Client: The target is a phosphoesterase from the Terrabacteria group, with this sequence: MKALIISDIHGSSYYLKKVLDNECYFDKLIILGDILYHGPRNDLPYGYNPKEVIKILNNLKTKIIAVKGNCEAYVDQMVLDFPICESSFVSMNNLDLFLTHGHLINEEHPISLPYKTIVLYGHTHIHKISEVNGNTYLNPGSVSLAKGDKINSYAILENNKITIYDLNKNVLMQYSQSIKYE

The starting minibinder is: MSDEIMDMILDHLLELIAEMRADPDNITQDQLDEFYHTYDIMIALIGPTSDGRRIRNIQIAMDFHKELQ

All structures and effects on binding discussed here are computed rather than measured. What do the binder mutations Ile5Val and Ile41Val do?

Consultant: The mutant ranks worse than the start. Binder Val5 rests against target Val79, and Val41 still meets target Val75, but binder His37 loses its contact with target Glu72. The shorter side chains may fill the interface less well, though either could be responsible.

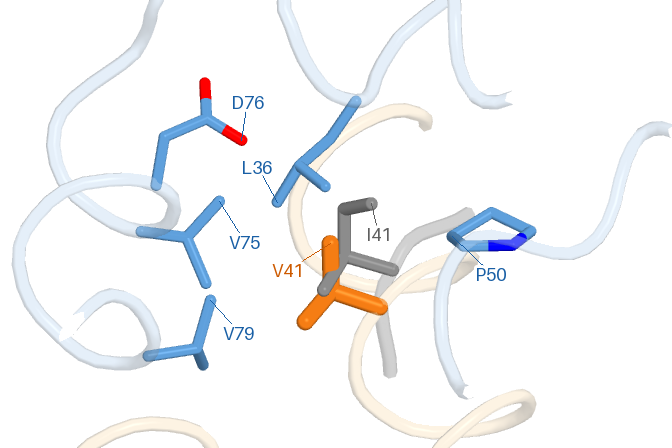
Ile41Val near target Leu36, Pro50, Val75 and Val79, with the old side chain gray, the new one orange and target residues blue. These views use one predicted model apiece and draw its polar contacts as dashes; some don't hold up in repeat predictions, and the text doesn't count them.

Client: What about Glu34Ile, Tyr36Phe and His37Leu?

Consultant: That mutant ranks far worse, and its position on the target is uncertain. Binder Glu34 and Tyr36 only graze the target, whereas His37, on helix 2, hydrogen bonds to target Asp76 and the backbone of target Cys71. Leucine can make neither bond, so it is the likeliest cause.

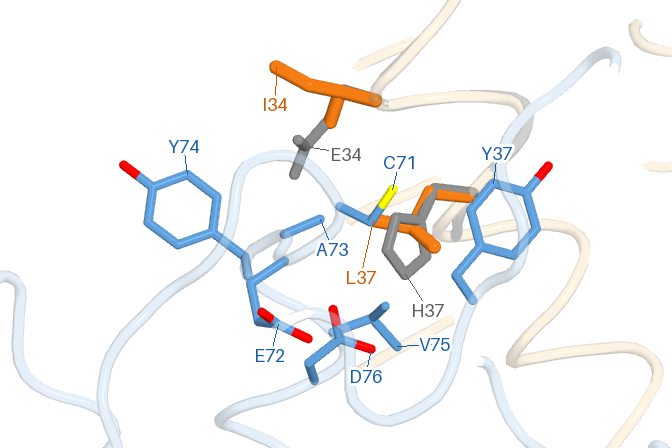
His37Leu and Glu34Ile, overlaid on the earlier design's pose, beside target Tyr37 and Cys71 through Asp76.

Client: And Glu34Asp, Tyr36Phe and Leu45Phe?

Consultant: They are inferior by the score, with no reliable placement. In the start, binder Leu45 lies against target Lys51 and Ile54. A rigid ring may fit poorly there, but the three effects cannot be separated.

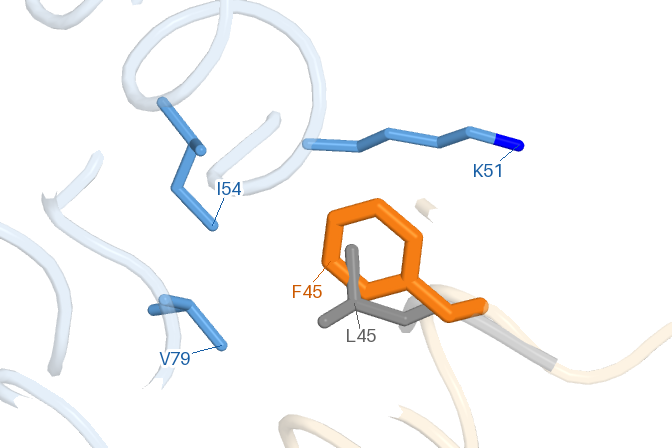
Leu45Phe beside target Lys51, Ile54 and Val79.

Client: How do Met1Phe and Thr38Met fare?

Consultant: They are predicted to destabilize the complex greatly. Binder Met1 has no lasting contact, while Thr38 sits against target Val75. A long methionine might crowd that spot, although the mutant's structure is too uncertain to show it.

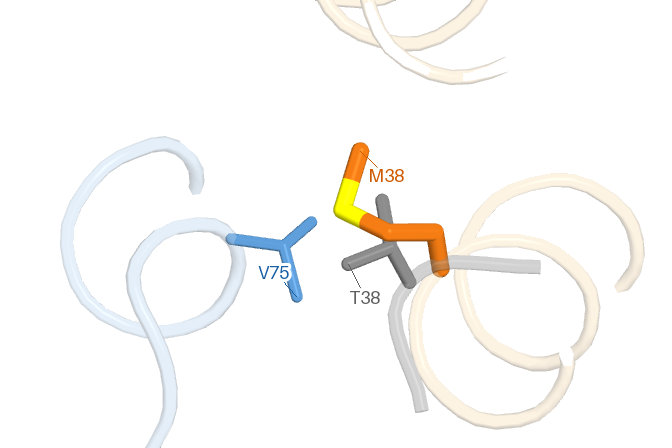
Thr38Met next to target Val75.

Client: What does His12Tyr do?

Consultant: It ranks better and becomes the current lead. Both rings, on binder helix 1, lie against target Tyr74 and Met78, and the larger tyrosine probably covers these aromatic and sulfur-containing side chains more fully. Binder His37 also settles against target Asp76, and binder Ala44 against target Pro50.

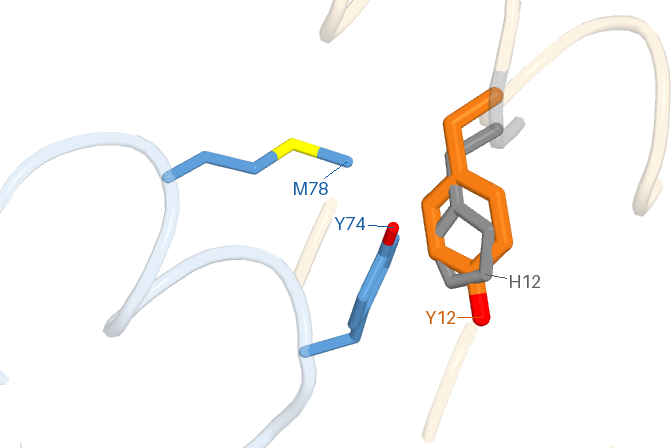
His12Tyr with target Tyr74 and Met78.

Client: What if we add Tyr36Ser, His37Val and Asp40Ile?

Consultant: The result is far inferior to the current lead by the score, and no dependable arrangement emerges. Valine and isoleucine cannot reproduce the side-chain hydrogen bonds from binder His37 to target Cys71 and Asp76, or from binder Asp40 to target Tyr37. That plausibly explains the drop.

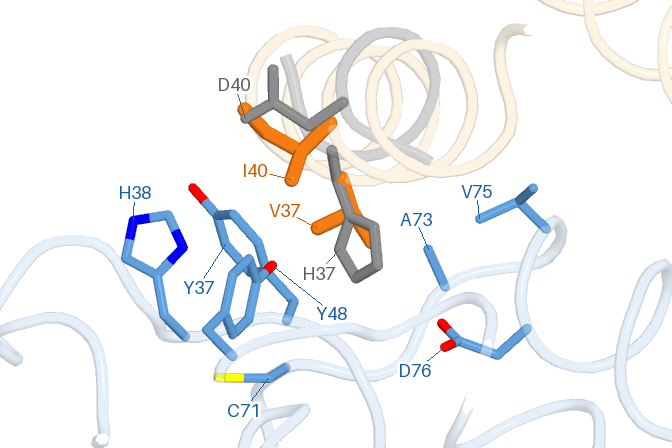
His37Val and Asp40Ile near target Tyr37, Tyr48, Cys71 and Asp76.

Client: And Asp40His alone?

Consultant: It ranks worse. Like aspartate, histidine touches target Tyr37 and hydrogen bonds to it, so the contacts do not explain the difference.

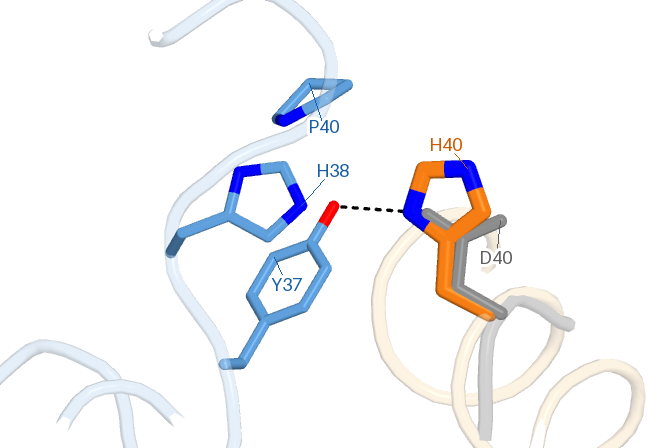
Asp40His beside target Tyr37, His38 and Pro40.

Client: What happens with Ala44Ser and Gly47Glu?

Consultant: The pair is predicted to stabilize the complex, and both join Tyr12 in the current lead. Binder Ser44 keeps alanine's contact with target Pro50. In a binder loop, Glu47 forms a salt bridge to target Lys51, where glycine had no steady partner. Binder Asp40 switches its hydrogen bond from target Tyr37 to Tyr48, and binder Ile41 reaches target Pro50. The charge pairing is an appealing explanation, but neither mutation is isolated.

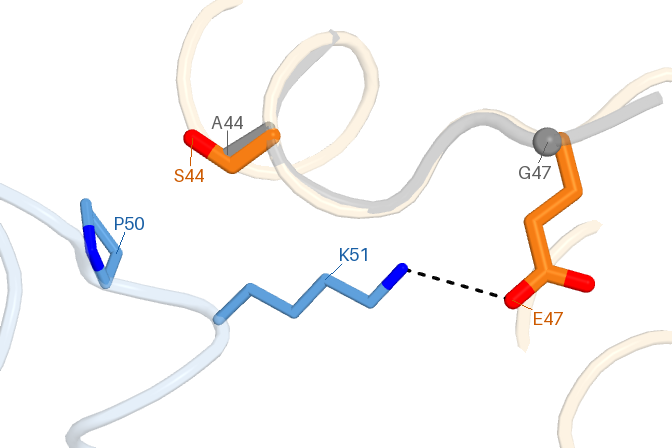
Ala44Ser and Gly47Glu with target Pro50 and Lys51.

Client: How about Met8Arg?

Consultant: It ranks about the same, so the current lead stays. Either side chain only brushes target Met78, which may explain the tolerance, although binder His37 loses its hydrogen bond to target Cys71.

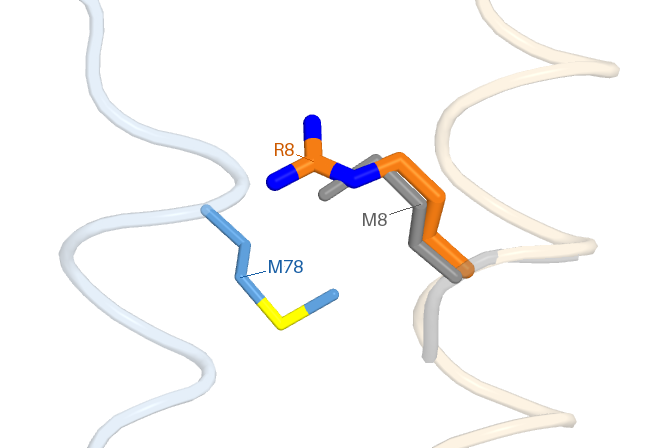
Met8Arg near target Met78.

Client: What does Ile41Leu do?

Consultant: It is predicted to destabilize the complex severely. Binder Ile41 nestles among target Leu36, Pro50, Val75 and Val79, while leucine keeps only the valines. Binder Glu34 and His37 also lose their hydrogen bonds to the target backbone at Tyr74 and Cys71. Since the two side chains are the same size, this hydrophobic patch seems sensitive to where they branch.

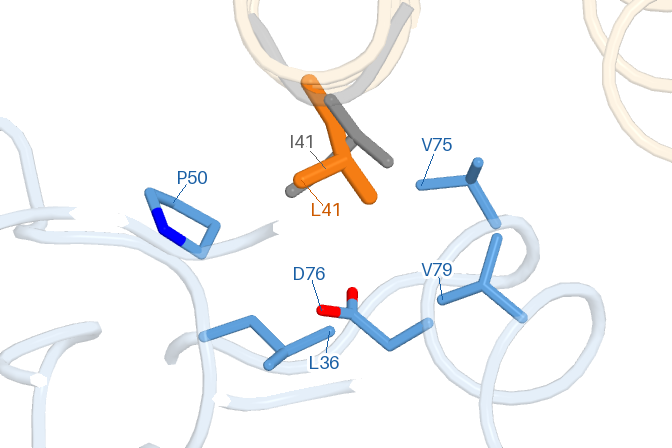
Ile41Leu among target Leu36, Pro50, Val75 and Val79.

Client: And Tyr12Gln with Ser44Met?

Consultant: This mutant ranks far worse. Binder Gln12 keeps target Met78 but loses Tyr74, while Met44 still touches target Pro50. The hydrogen bonds from binder Glu34 to target Tyr74 and from binder Asp40 to target Tyr48 disappear too. Losing the ring probably hurts, though methionine's bulk may contribute.

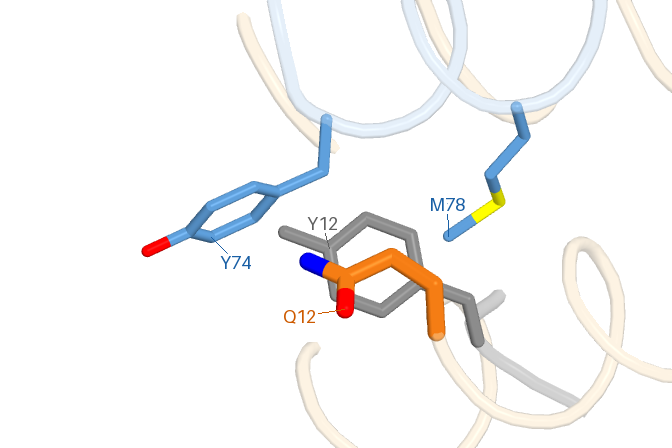
Tyr12Gln beside target Tyr74 and Met78.

Client: What about Asp33Phe, His37Arg and Glu47Ser?

Consultant: By the score, that mutant is far inferior. Binder Phe33 gains contacts along target Cys71 to Ala73, and Arg37 forms a salt bridge with target Asp76. However, arginine lacks histidine's close fit against target Glu72 and Asp76, and Ser47 gives up the bridge to target Lys51. The new contacts apparently cannot make up for those losses.

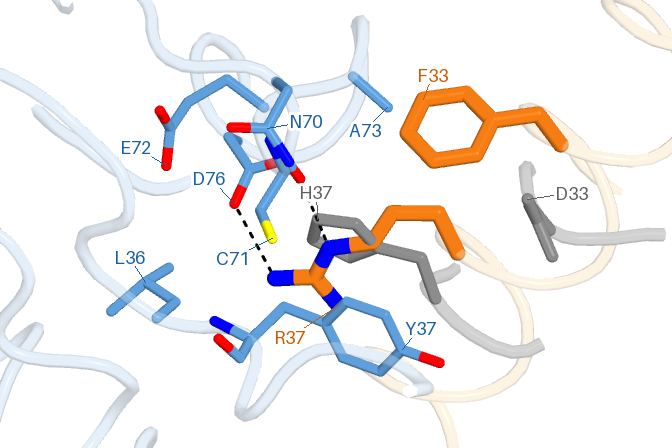
His37Arg and Asp33Phe near target Tyr37, Cys71, Glu72, Ala73 and Asp76.

Client: How do His37Val and Leu45Tyr compare?

Consultant: They rank far worse, leaving the binding geometry unclear. Valine removes the hydrogen-bonding ring of binder His37, and tyrosine may be too bulky where binder Leu45 meets target Lys51 and Ile54. Either could matter.

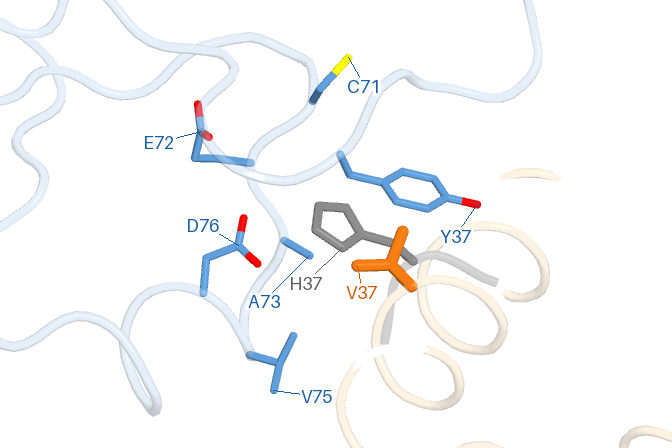
His37Val with target Tyr37, Cys71, Glu72 and Asp76.

Client: And Ile5Asn, Met8Arg and Ile41Tyr?

Consultant: A large destabilization is predicted, without a trustworthy structure. Binder Ile5 and Met8 only skim the target, and Met8Arg alone is neutral. Suspicion therefore falls mainly on tyrosine overfilling the hydrophobic site of binder Ile41, though asparagine could also weaken helix 1.

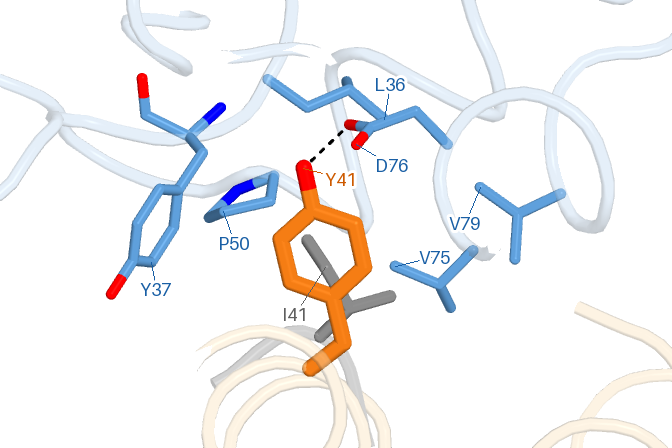
Ile41Tyr among target Leu36, Tyr37, Pro50, Val75 and Val79.

Client: What happens with Met8Arg, Tyr12Trp and Gly52Pro?

Consultant: The mutant is superior by the score, and all three mutations enter the current lead. Binder Trp12 keeps the contacts with target Tyr74 and Met78, Arg8 merely grazes them, and position 52, on helix 3, still has no steady contact. The broader ring may cover the patch better, or proline may stiffen the binder. Neither can be credited alone.

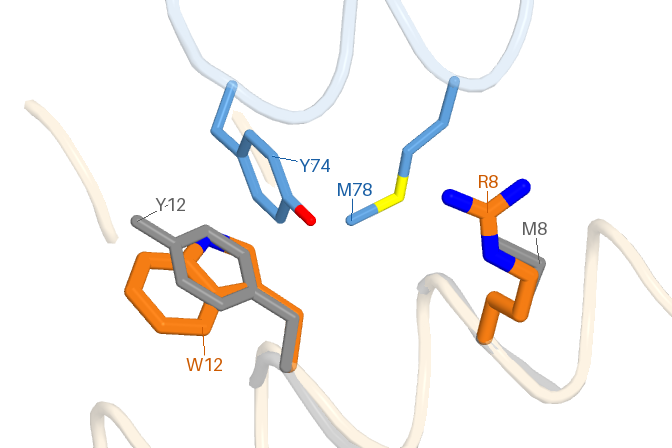
Tyr12Trp and Met8Arg beside target Tyr74 and Met78.

Client: What about Asp33Glu with Ile41Leu?

Consultant: That ranks worse. Binder position 33 holds no contact either way, while Leu41 keeps target Pro50 but loses Leu36 and Val75. Binder Asp40 also trades target Tyr48 for a hydrogen bond to target Tyr37. This fits the earlier preference for isoleucine.

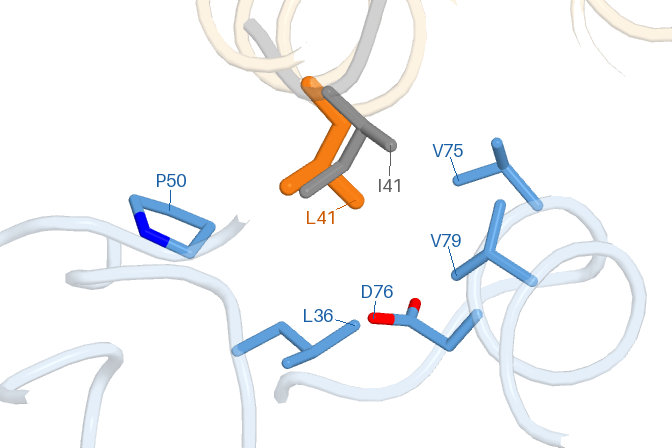
Ile41Leu with target Leu36, Pro50, Val75 and Val79.

Client: And Ala18Glu with Glu47Gly?

Consultant: They are predicted to destabilize the complex. Binder position 18 has no steady target partner before or after, whereas Gly47 loses the salt bridge to target Lys51. That supports a useful role for the bridge, though Glu18 could have its own effect.

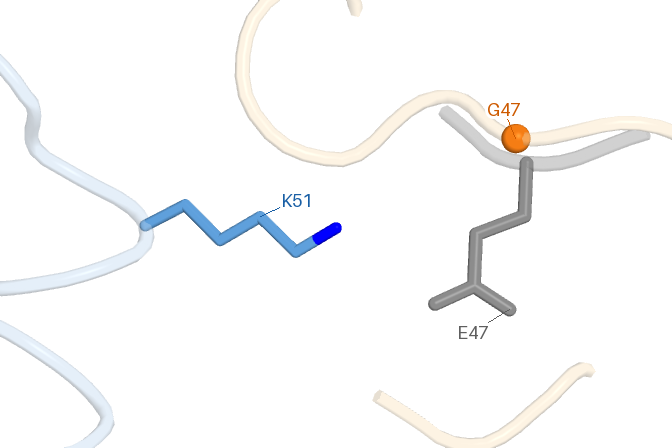
Glu47Gly next to target Lys51.

Client: What does His37Asn do?

Consultant: It ranks far worse. Asparagine keeps the hydrogen bonds to target Cys71 and Asp76 but no longer fits snugly against Glu72 and Asp76, and binder Ile41 loses target Pro50. Hydrogen bonding alone therefore seems insufficient, and the ring's shape probably matters too.

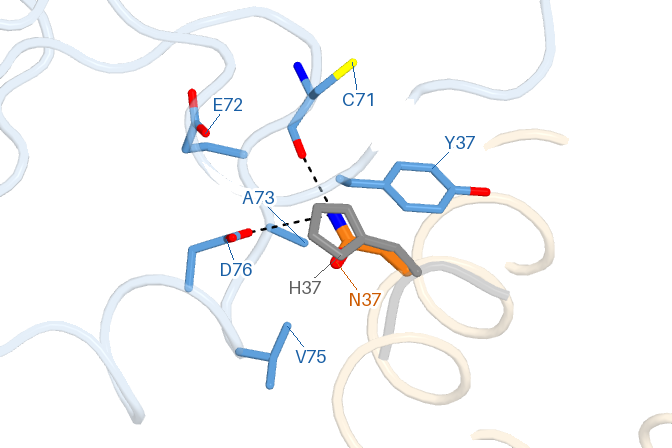
His37Asn beside target Tyr37, Cys71, Glu72, Ala73 and Asp76.

Client: Which design is best overall?

Consultant: The one carrying Met8Arg, His12Trp, Ala44Ser, Gly47Glu and Gly52Pro ranks far better than the start and has a confidently predicted interface. Its sequence is: MSDEIMDRILDWLLELIAEMRADPDNITQDQLDEFYHTYDIMISLIEPTSDPRRIRNIQIAMDFHKELQ

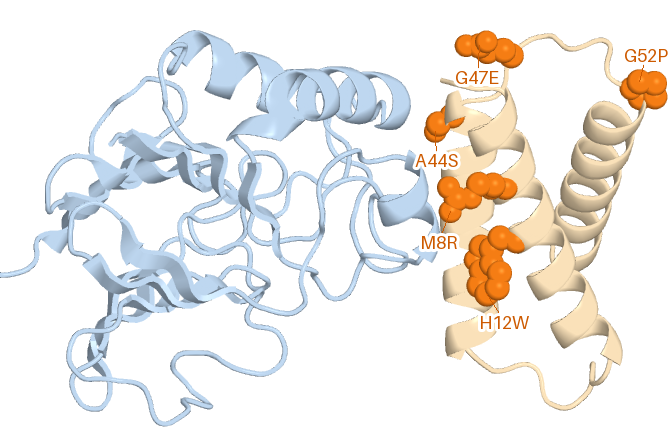
The whole final complex, with the target pale blue, the binder pale orange and side chains that differ from the start as orange spheres.

Client: So what does this target want from a binder?

Consultant: On helix 2, the predictions favor His37, which combines a close-fitting ring with hydrogen bonds to target Cys71 and Asp76, and Ile41, whose shape suits target Leu36, Pro50 and Val75. On helix 1, they favor a large aromatic at position 12 against target Tyr74 and Met78. A glutamate at loop position 47 appears useful opposite target Lys51.

In support, the best design has Ile9 and Thr38 on target Val75, Ser44 on target Pro50, and Leu45 on target Lys51 and Ile54. Its Glu34 and Asp40 hydrogen bond to the target's Tyr74 backbone and Tyr48, respectively.

The predictions argue against replacing binder His37 or Ile41, even with similar residues, and against histidine at 40. Less certainly, because those mutations come in combinations, they disfavor bulkier side chains at 38, 44 and 45, and losing the ring at 12 or the charge at 47.